ClpS is a bacterial adapter protein that delivers substrates to the ATP-dependent Clp protease. The site of interest is a helical face carrying Arg81, Glu82, Glu85, Phe86, Val88, Tyr89 and His92, bordered by Trp31 and the stretch from Trp97 to Met100. It is charged at one end and largely aromatic at the other.

The target sequence: MPNHRLSSTDVRPAEVVDSGTDVAPDTDRPWIVLVWNDPINLMSYVTLVLQKLFGYSLEKATELMLDVHNKGRAVVSSGTREHAEFDVYRLHEHGLWATMQREDT

The starting binder, a nanobody: QVQLVESGGGLVQPGGSLRLSCAASGFTISDAFMYWVRQAPGKGPEWLSHMLPSSDYKKYTDSVKGRFTISRDNAKNTLYLQMNSLKPDDTAVYYCVAKLITNPEPQYWGQGTQVTVSS

A model of the two together, with the target as the first chain:
């Protein structure tokens, strides 16, 4: 390789290298975020976290919390993979049990 | 089964560098939240840095910011911690930790690798 000073050392490698990550799947089916029942957190705390992180009304956050408590889990958000990952991360930072998965069509 | 195996620890002089590796098996690291945690003698665990599963988002605690760099190689299913400008206070056992996106319960830990910074 004779050359050395080119734009091939690339001040923009991130734009080039991310082409394979977002091709199709995120546009066809969103990722859903699930909160699971756990043995530690109080129902009122779960309700508070859902309002804080997702901006839900008290009525909606209570409904979701009751699904967690009574049905074992609830879908609390959906979106692109990156959005779902951030939502799960924030739920984990608040001590909640959370996962994410593709929504089945 | 999920397994995390750290390597690259050892004895190094102050100001030196080390690169830790964490080889993961039983899951794909782009489907997990990946962390580096250290525990010094007589102290509680310190969560140093993490990466989100598929994005390049990275976060560091203040004590290592600017000196340590977390990265991963998805093709090798391996997480890395580049540690520069090492100080005696960095002496600890360093652990790789994973939280899988599909598992609502707790994290998986590696066995740890000892880092000793001493003149």
């Amino acid at each position: 390789m004779p050359n050395h000073r080119l734009s091939s050392t690339d001040v923009r490698p991130a734009e080039v290298v991310d082409s394979g990550t977002d091709v199709a799947p995120d546009t066809d089916r969103p990722w859903i975020v699930l909160v699971w029942n756990d043995p530690i957190n109080l129902m009122s705390y779960v309700t508070l976290v859902l309002q804080k992180l997702f901006g839900y009304s008290l009525e909606k956050a209570t409904e979701l919390m009751l699904d967690v408590h009574n049905k074992g889990r609830a879908v609390v958000s959906s979106g692109t993979r990156e959005h779902a990952e951030f939502d799960v991360y924030r739920l984990h930072e608040h001590g909640l049990w959370a996962t994410m998965q593709r929504e089945d069509t | 089964q999920v397994q995390l195996v750290e390597s690259g620890g050892g004895l190094v002089q102050p100001g030196g560098s080390l690169r830790l590796s964490c080889a993961a098996s039983g899951f794909t690291i782009s489907d997990a939240f990946m962390y580096w945690v250290r525990q010094a003698p007589g102290k509680g665990p310190e969560w140093l840095s993490h990466m989100l599963p598929s994005s390049d988002y990275k976060k560091y605690t203040d004590s290592v910011k600017g000196r340590f760099t977390i990265s991963r190689d998805n093709a090798k299913n391996t997480l890395y911690l580049q540690m520069n400008s090492l100080k005696p206070d960095d002496t600890a056992v360093y652990y790789c930790v994973a939280k899988l996106i599909t598992n609502p319960e707790p994290q998986y830990w590696g066995q740890g690798t000892q880092v000793t910074v001493s003149s």

Numbering runs sequentially along each chain, without an antibody scheme. All structures and binding effects here are computed predictions, not laboratory measurements.

At the start, the binder's CDR1 and CDR2 loops meet the target's helix, while CDR3 reaches toward Trp97 and Met100. Each step mutates the working design, the best one so far.

Are S54W and I101V likely to harm binding? Yes, the predicted loss is large. In CDR2, Ser54 hydrogen-bonds to the target's Arg81 and Glu85, while Ile101 in CDR3 rests against the target's Trp31 and Met100. The variant has no reliable placement. Tryptophan may crowd a small polar spot and valine offers less surface, but their effects cannot be separated.

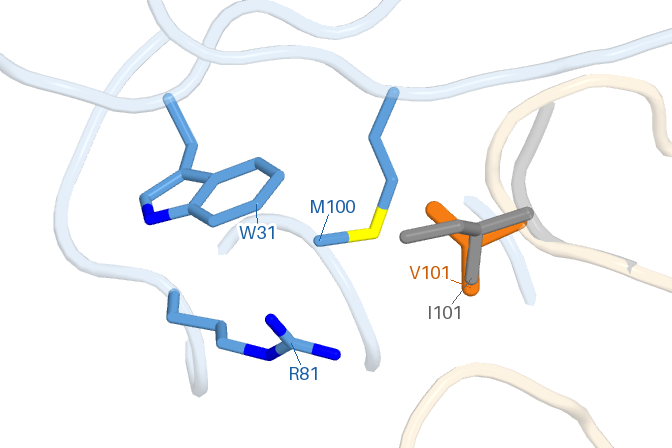
I101V overlaid on the earlier pose near the target's Trp31, Arg81 and Met100, with the old side chain gray, the new one orange and target residues blue. Here and below, any dashes link polar atoms that lie close in one sampled model; some don't hold up in repeat predictions, and the text doesn't count them.

What affinity change is expected from H50M and K59I? An increase, so both mutations enter the working design. Methionine keeps histidine's contact with the target's Tyr89, and isoleucine settles against that ring, which lysine only grazed. The binder's Pro104 also picks up the target's Trp97. Two nonpolar CDR2 side chains plausibly suit the tyrosine's flat face.

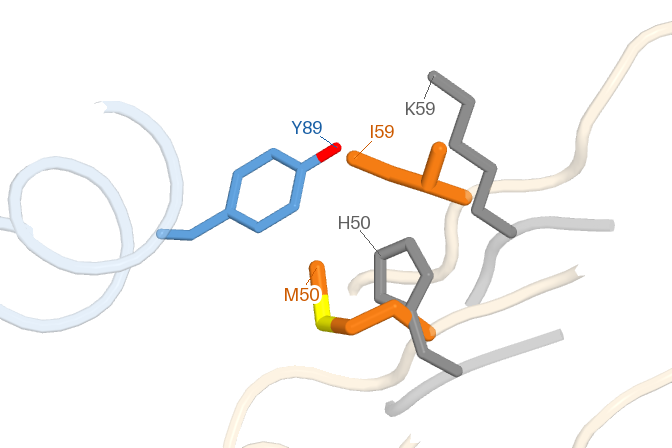
K59I and H50M beside the target's Tyr89.

How does a variant with Y35G and P53V compare with the working design? Its predicted binding falls far short. Tyr35 only brushes the target's Tyr89 and His92, and Pro53 leans on the target's Glu85. With no dependable pose afterward, one can only infer that losing a large ring or a rigid proline unsettles the loops.

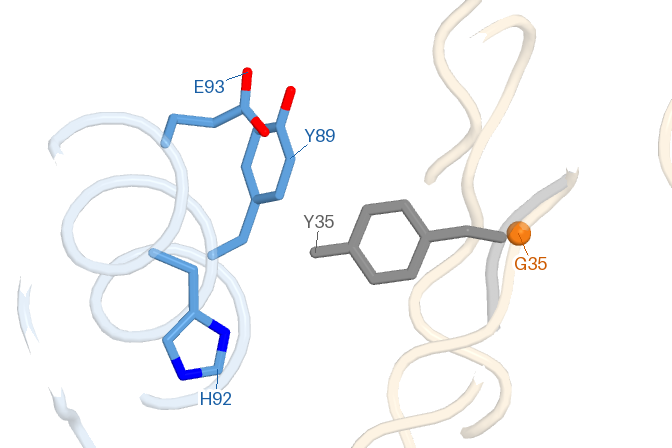
Y35G overlaid on the earlier pose near the target's Tyr89, His92 and Glu93.

Would D31G and S54T be expected to hurt? Yes, badly. Asp31 in CDR1 forms a salt bridge with the target's Arg81, and Ser54 hydrogen-bonds to the target's Glu85. In the variant the binder shifts, and neither position holds a steady contact. Glycine cannot replace the charge, and threonine's extra methyl may fit poorly.

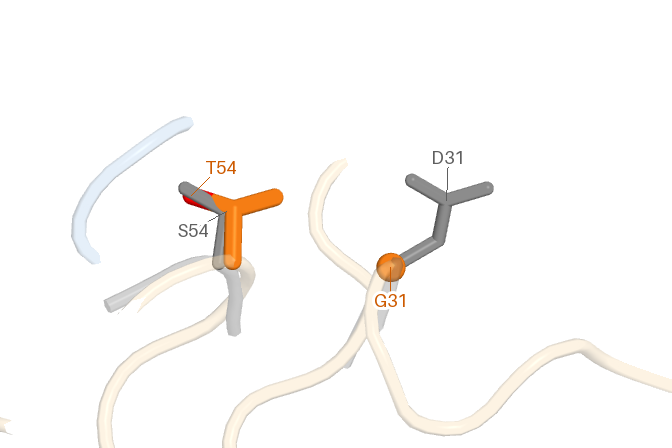
S54T and D31G, with the old binder overlaid on the new pose and no target residue close enough to draw.

What should M50H and S54T do to affinity? The prediction is a steep decrease, with no trustworthy pose. Histidine returns a more polar group to the spot beside the target's Tyr89, and threonine again replaces the serine at the target's Arg81 and Glu85. Keeping Asp31 is evidently not enough.

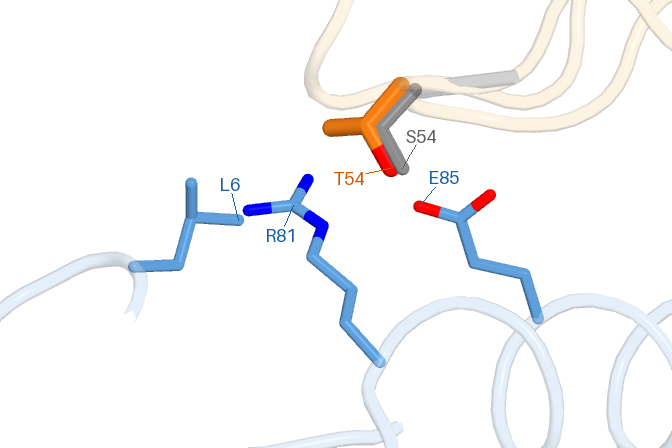
S54T overlaid on the earlier pose near the target's Arg81 and Glu85.

How do F33Y and L52K measure up? Far below the working design in predicted affinity. Phe33 in CDR1 sits among the target's Glu85, Val88, Tyr89 and His92, with Leu52 alongside on Glu85 and Tyr89. The variant finds no convincing fit, perhaps because a hydroxyl and a charge are costly to bury here.

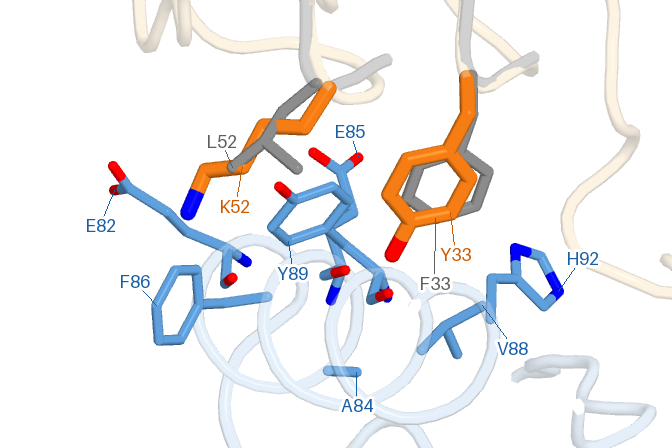
F33Y and L52K overlaid on the earlier pose around the target's Glu85, Val88, Tyr89 and His92.

Is pairing L52G with I59R likely to be harmful? Yes, very. Both original residues cover the target's Tyr89, and the variant cannot be placed with confidence. Glycine removes one nonpolar side chain and arginine puts a charge in place of the other, probably stripping much of that cover.

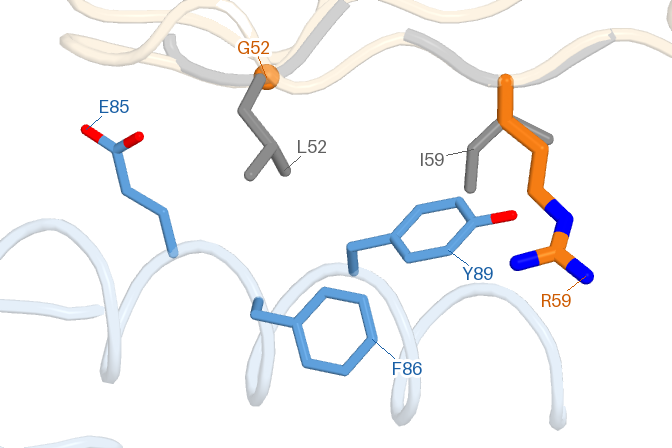
I59R and L52G overlaid on the earlier pose near the target's Glu85, Phe86 and Tyr89.

What change is predicted for F33W with M50H? A large decrease. Tryptophan keeps the target's Glu85 and Val88, trades Tyr89 and His92 for Met100, and hydrogen-bonds to the Glu85 backbone. His50 still meets the target's Tyr89.

As the binder shifts, its Pro104 gains the target's His92 but leaves Trp36. Its Lys99 loses the target's His92, and its Ile101 loses a backbone hydrogen bond to the target's Met100.

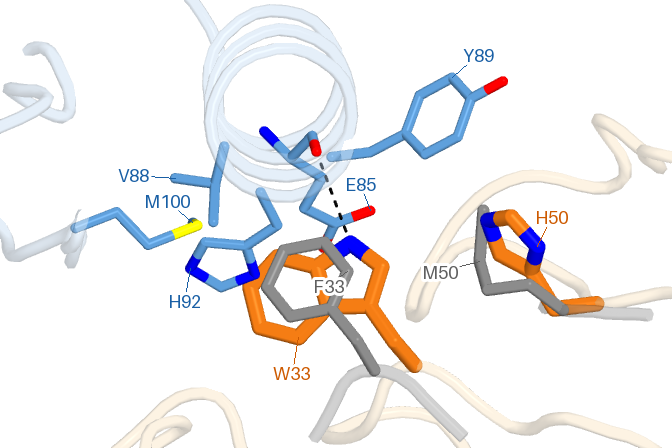
F33W and M50H among the target's Glu85, Val88, Tyr89, His92 and Met100.

Where does F33W with E105V stand against the working design? It is predicted to outperform it, and both mutations are carried forward. Trp33 makes the same contacts as in the previous step, its ring NH offering a hydrogen bond that phenylalanine cannot. In CDR3, valine replaces glutamate against the target's Trp97, a plausible match for an aromatic surface.

The pose shifts here too. The binder's Lys99 now hydrogen-bonds to the target's His92 instead of simply resting on it, and Pro104 joins it there. The binder's Leu52 leaves the target's Tyr89, and Ile101 again loses its backbone bond. Since Trp33 appears in both steps, the difference presumably comes from keeping Met50, adding Val105, or both.

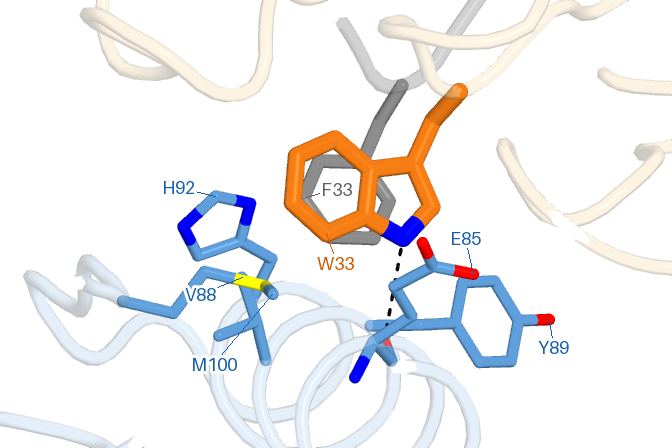
F33W among the target's Glu85, Val88, Tyr89, His92 and Met100.

Are P53Y and S54Y likely to weaken binding? Yes, sharply, and no credible pose emerges. Pro53 and Ser54 fit closely against the target's Glu85, where two tyrosine rings probably lack room.

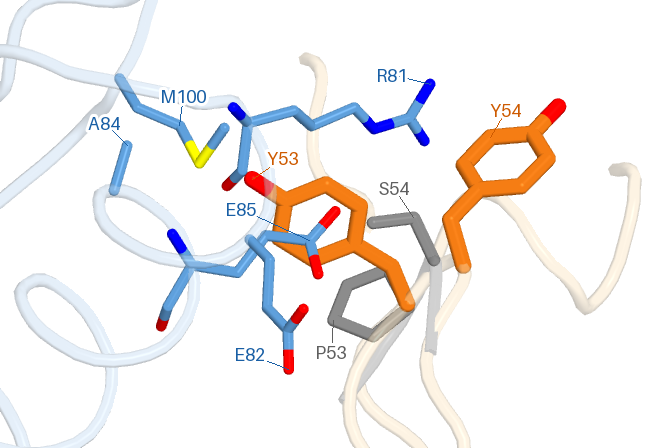
P53Y and S54Y overlaid on the earlier pose near the target's Arg81, Glu82 and Glu85.

Which way is affinity expected to move with S54K and I59L? Far down, with the binder's placement uncertain. Lysine might seem a good partner for the target's Glu85, but it lacks serine's compact hydroxyl and brings positive charge near the target's Arg81. Leucine also reshapes the side chain facing the target's Tyr89.

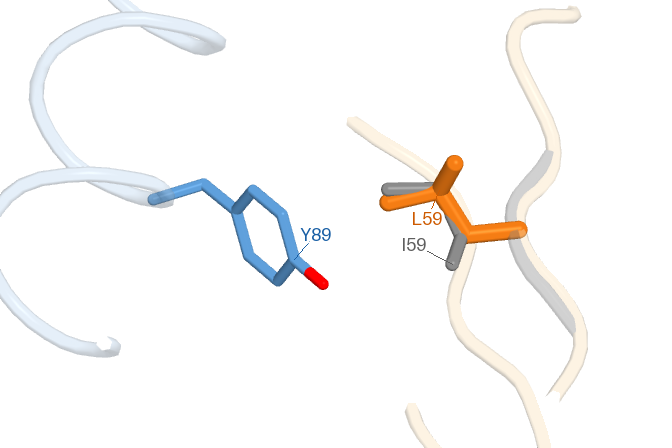
I59L overlaid on the earlier pose beside the target's Tyr89.

How does I59L with I101W compare? It trails the working design by a wide predicted margin. Leu59 keeps the target's Tyr89. Ile101 had come to rest on the target's Glu85, whereas tryptophan reaches the target's Trp31, Arg81 and Met100. The binder moves, and its Lys99 loses the hydrogen bond to the target's His92. Touching more residues may not repay that displacement.

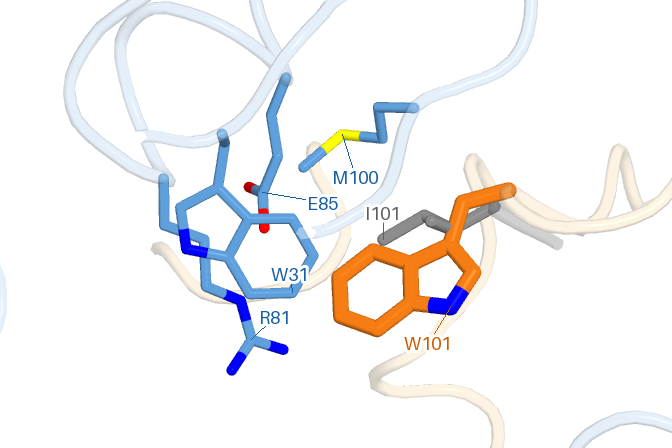
I101W near the target's Trp31, Arg81, Glu85 and Met100, with the old binder overlaid on the new pose.

Should we expect harm from D31W and P104V? Yes, a great deal, and the pose becomes unreliable. The first mutation removes the charge that pairs with the target's Arg81. The second replaces a proline lying against the target's His92 and Thr99, possibly loosening CDR3.

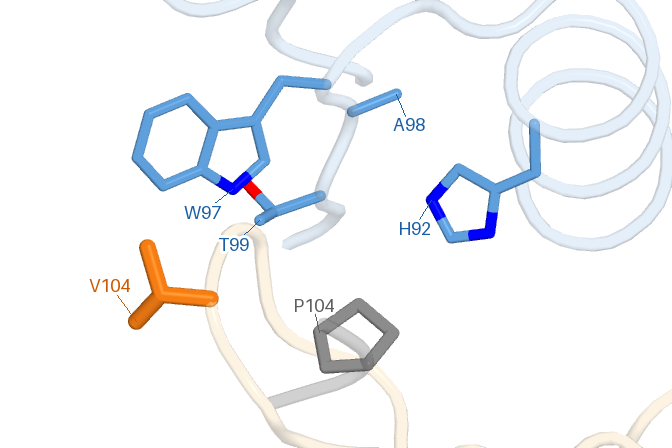
P104V overlaid on the earlier pose near the target's His92, Trp97 and Thr99.

What is the expected effect of M50H and P53W on affinity? A large drop, without a well-defined complex. Methionine's contact with the target's Tyr89 and proline's with Glu85 are both at stake. Each return to His50 has fared poorly, though always alongside another mutation.

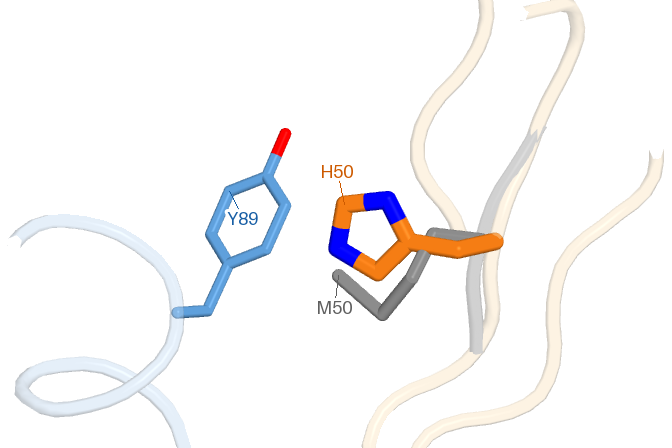
M50H overlaid on the earlier pose beside the target's Tyr89.

How does S30H with S54K fare against the working design? It is modelled as much weaker, with no settled pose. Ser30 bonds to the target's Arg81 through its backbone, which histidine could in principle do too. Suspicion therefore leans toward losing Ser54 beside the target's Glu85.

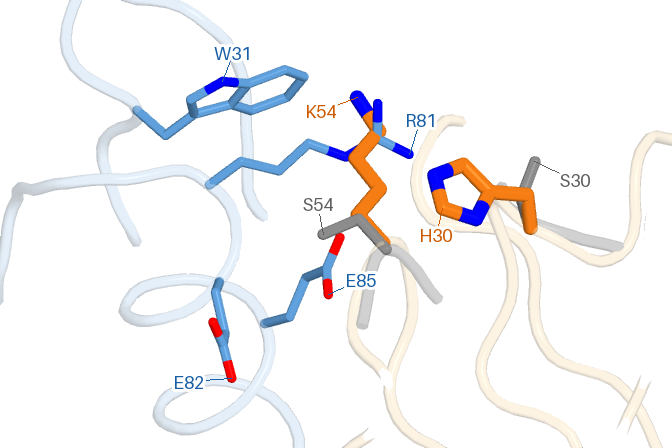
S54K and S30H overlaid on the earlier pose near the target's Arg81, Glu82 and Glu85.

Are Y35I and Y57F likely to cost binding? Yes, heavily, and the placement is again doubtful. Tyr35 scarcely reaches the target's Tyr89, and phenylalanine retains the ring that Tyr57 in CDR2 lays against the target's Phe86. The contacts do not explain so large a loss.

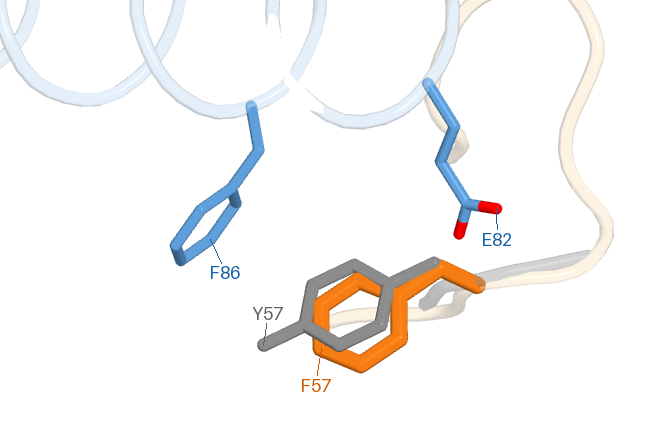
Y57F overlaid on the earlier pose near the target's Glu82 and Phe86.

What does the prediction give for L52R and Y57L? A major decrease in affinity and no firm pose. Both original residues touch the target's Phe86, and Leu52 also meets its Glu85. Adding a bulky charge while removing an aromatic ring probably spoils this patch.

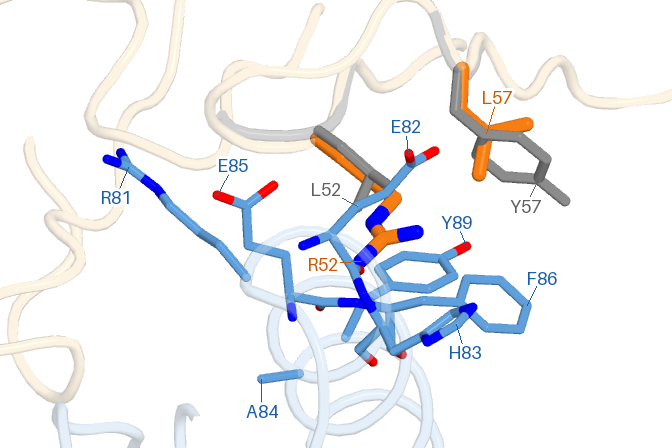
L52R and Y57L overlaid on the earlier pose near the target's Glu82, Glu85 and Phe86.

And how does L52R with V105E compare? It is predicted to fall well short, again without a dependable pose. Arginine displaces leucine from the target's Glu85 and Phe86 while glutamate returns beside the target's Trp97, so two nonpolar side chains become charged at once.

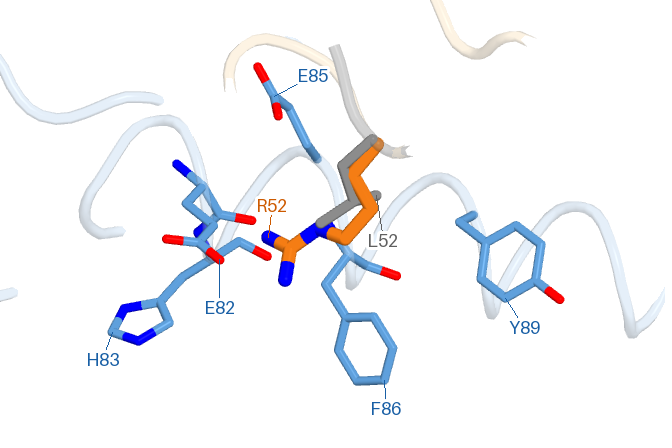
L52R overlaid on the earlier pose near the target's Glu82, Glu85, Phe86 and Tyr89.

The best design overall carries F33W, H50M, K59I and E105V. It is predicted to bind far better than the start, with a confidently modelled interface.

Its sequence: QVQLVESGGGLVQPGGSLRLSCAASGFTISDAWMYWVRQAPGKGPEWLSMMLPSSDYKIYTDSVKGRFTISRDNAKNTLYLQMNSLKPDDTAVYYCVAKLITNPVPQYWGQGTQVTVSS

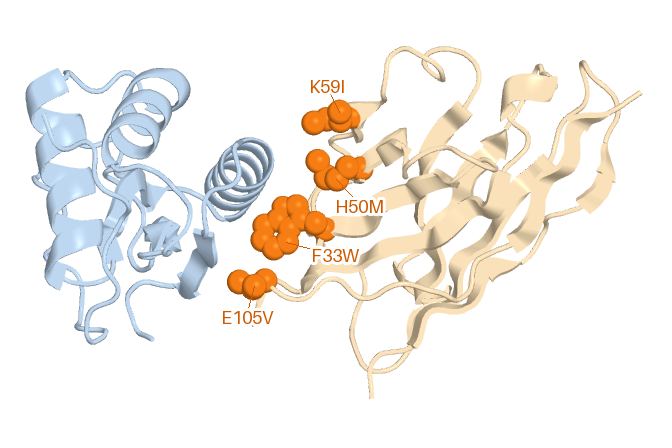
The final complex, with the target pale blue, the binder pale orange and side chains that differ from the start as orange spheres.

So what does ClpS want from a binder? Mutations came in pairs, so individual preferences remain inferences. The predictions favor nonpolar cover for the target's aromatic rings: Met50 and Ile59 on Tyr89, Leu52 and Tyr57 on Phe86, and Val105 on Trp97. Between these patches, the binder's Trp33 spans the target's Glu85, Val88 and Met100, while its Lys99 and Pro104 hold the target's His92.

At the charged end, the predictions favor compact partners: Asp31 for the target's Arg81, Pro53 and Ser54 for its Glu85, and a hydrogen bond from Ser55 to its Glu82. They argue against enlarging binder positions 53, 54 or 101, putting charge at 52 or 59, and giving up Asp31 or Tyr35.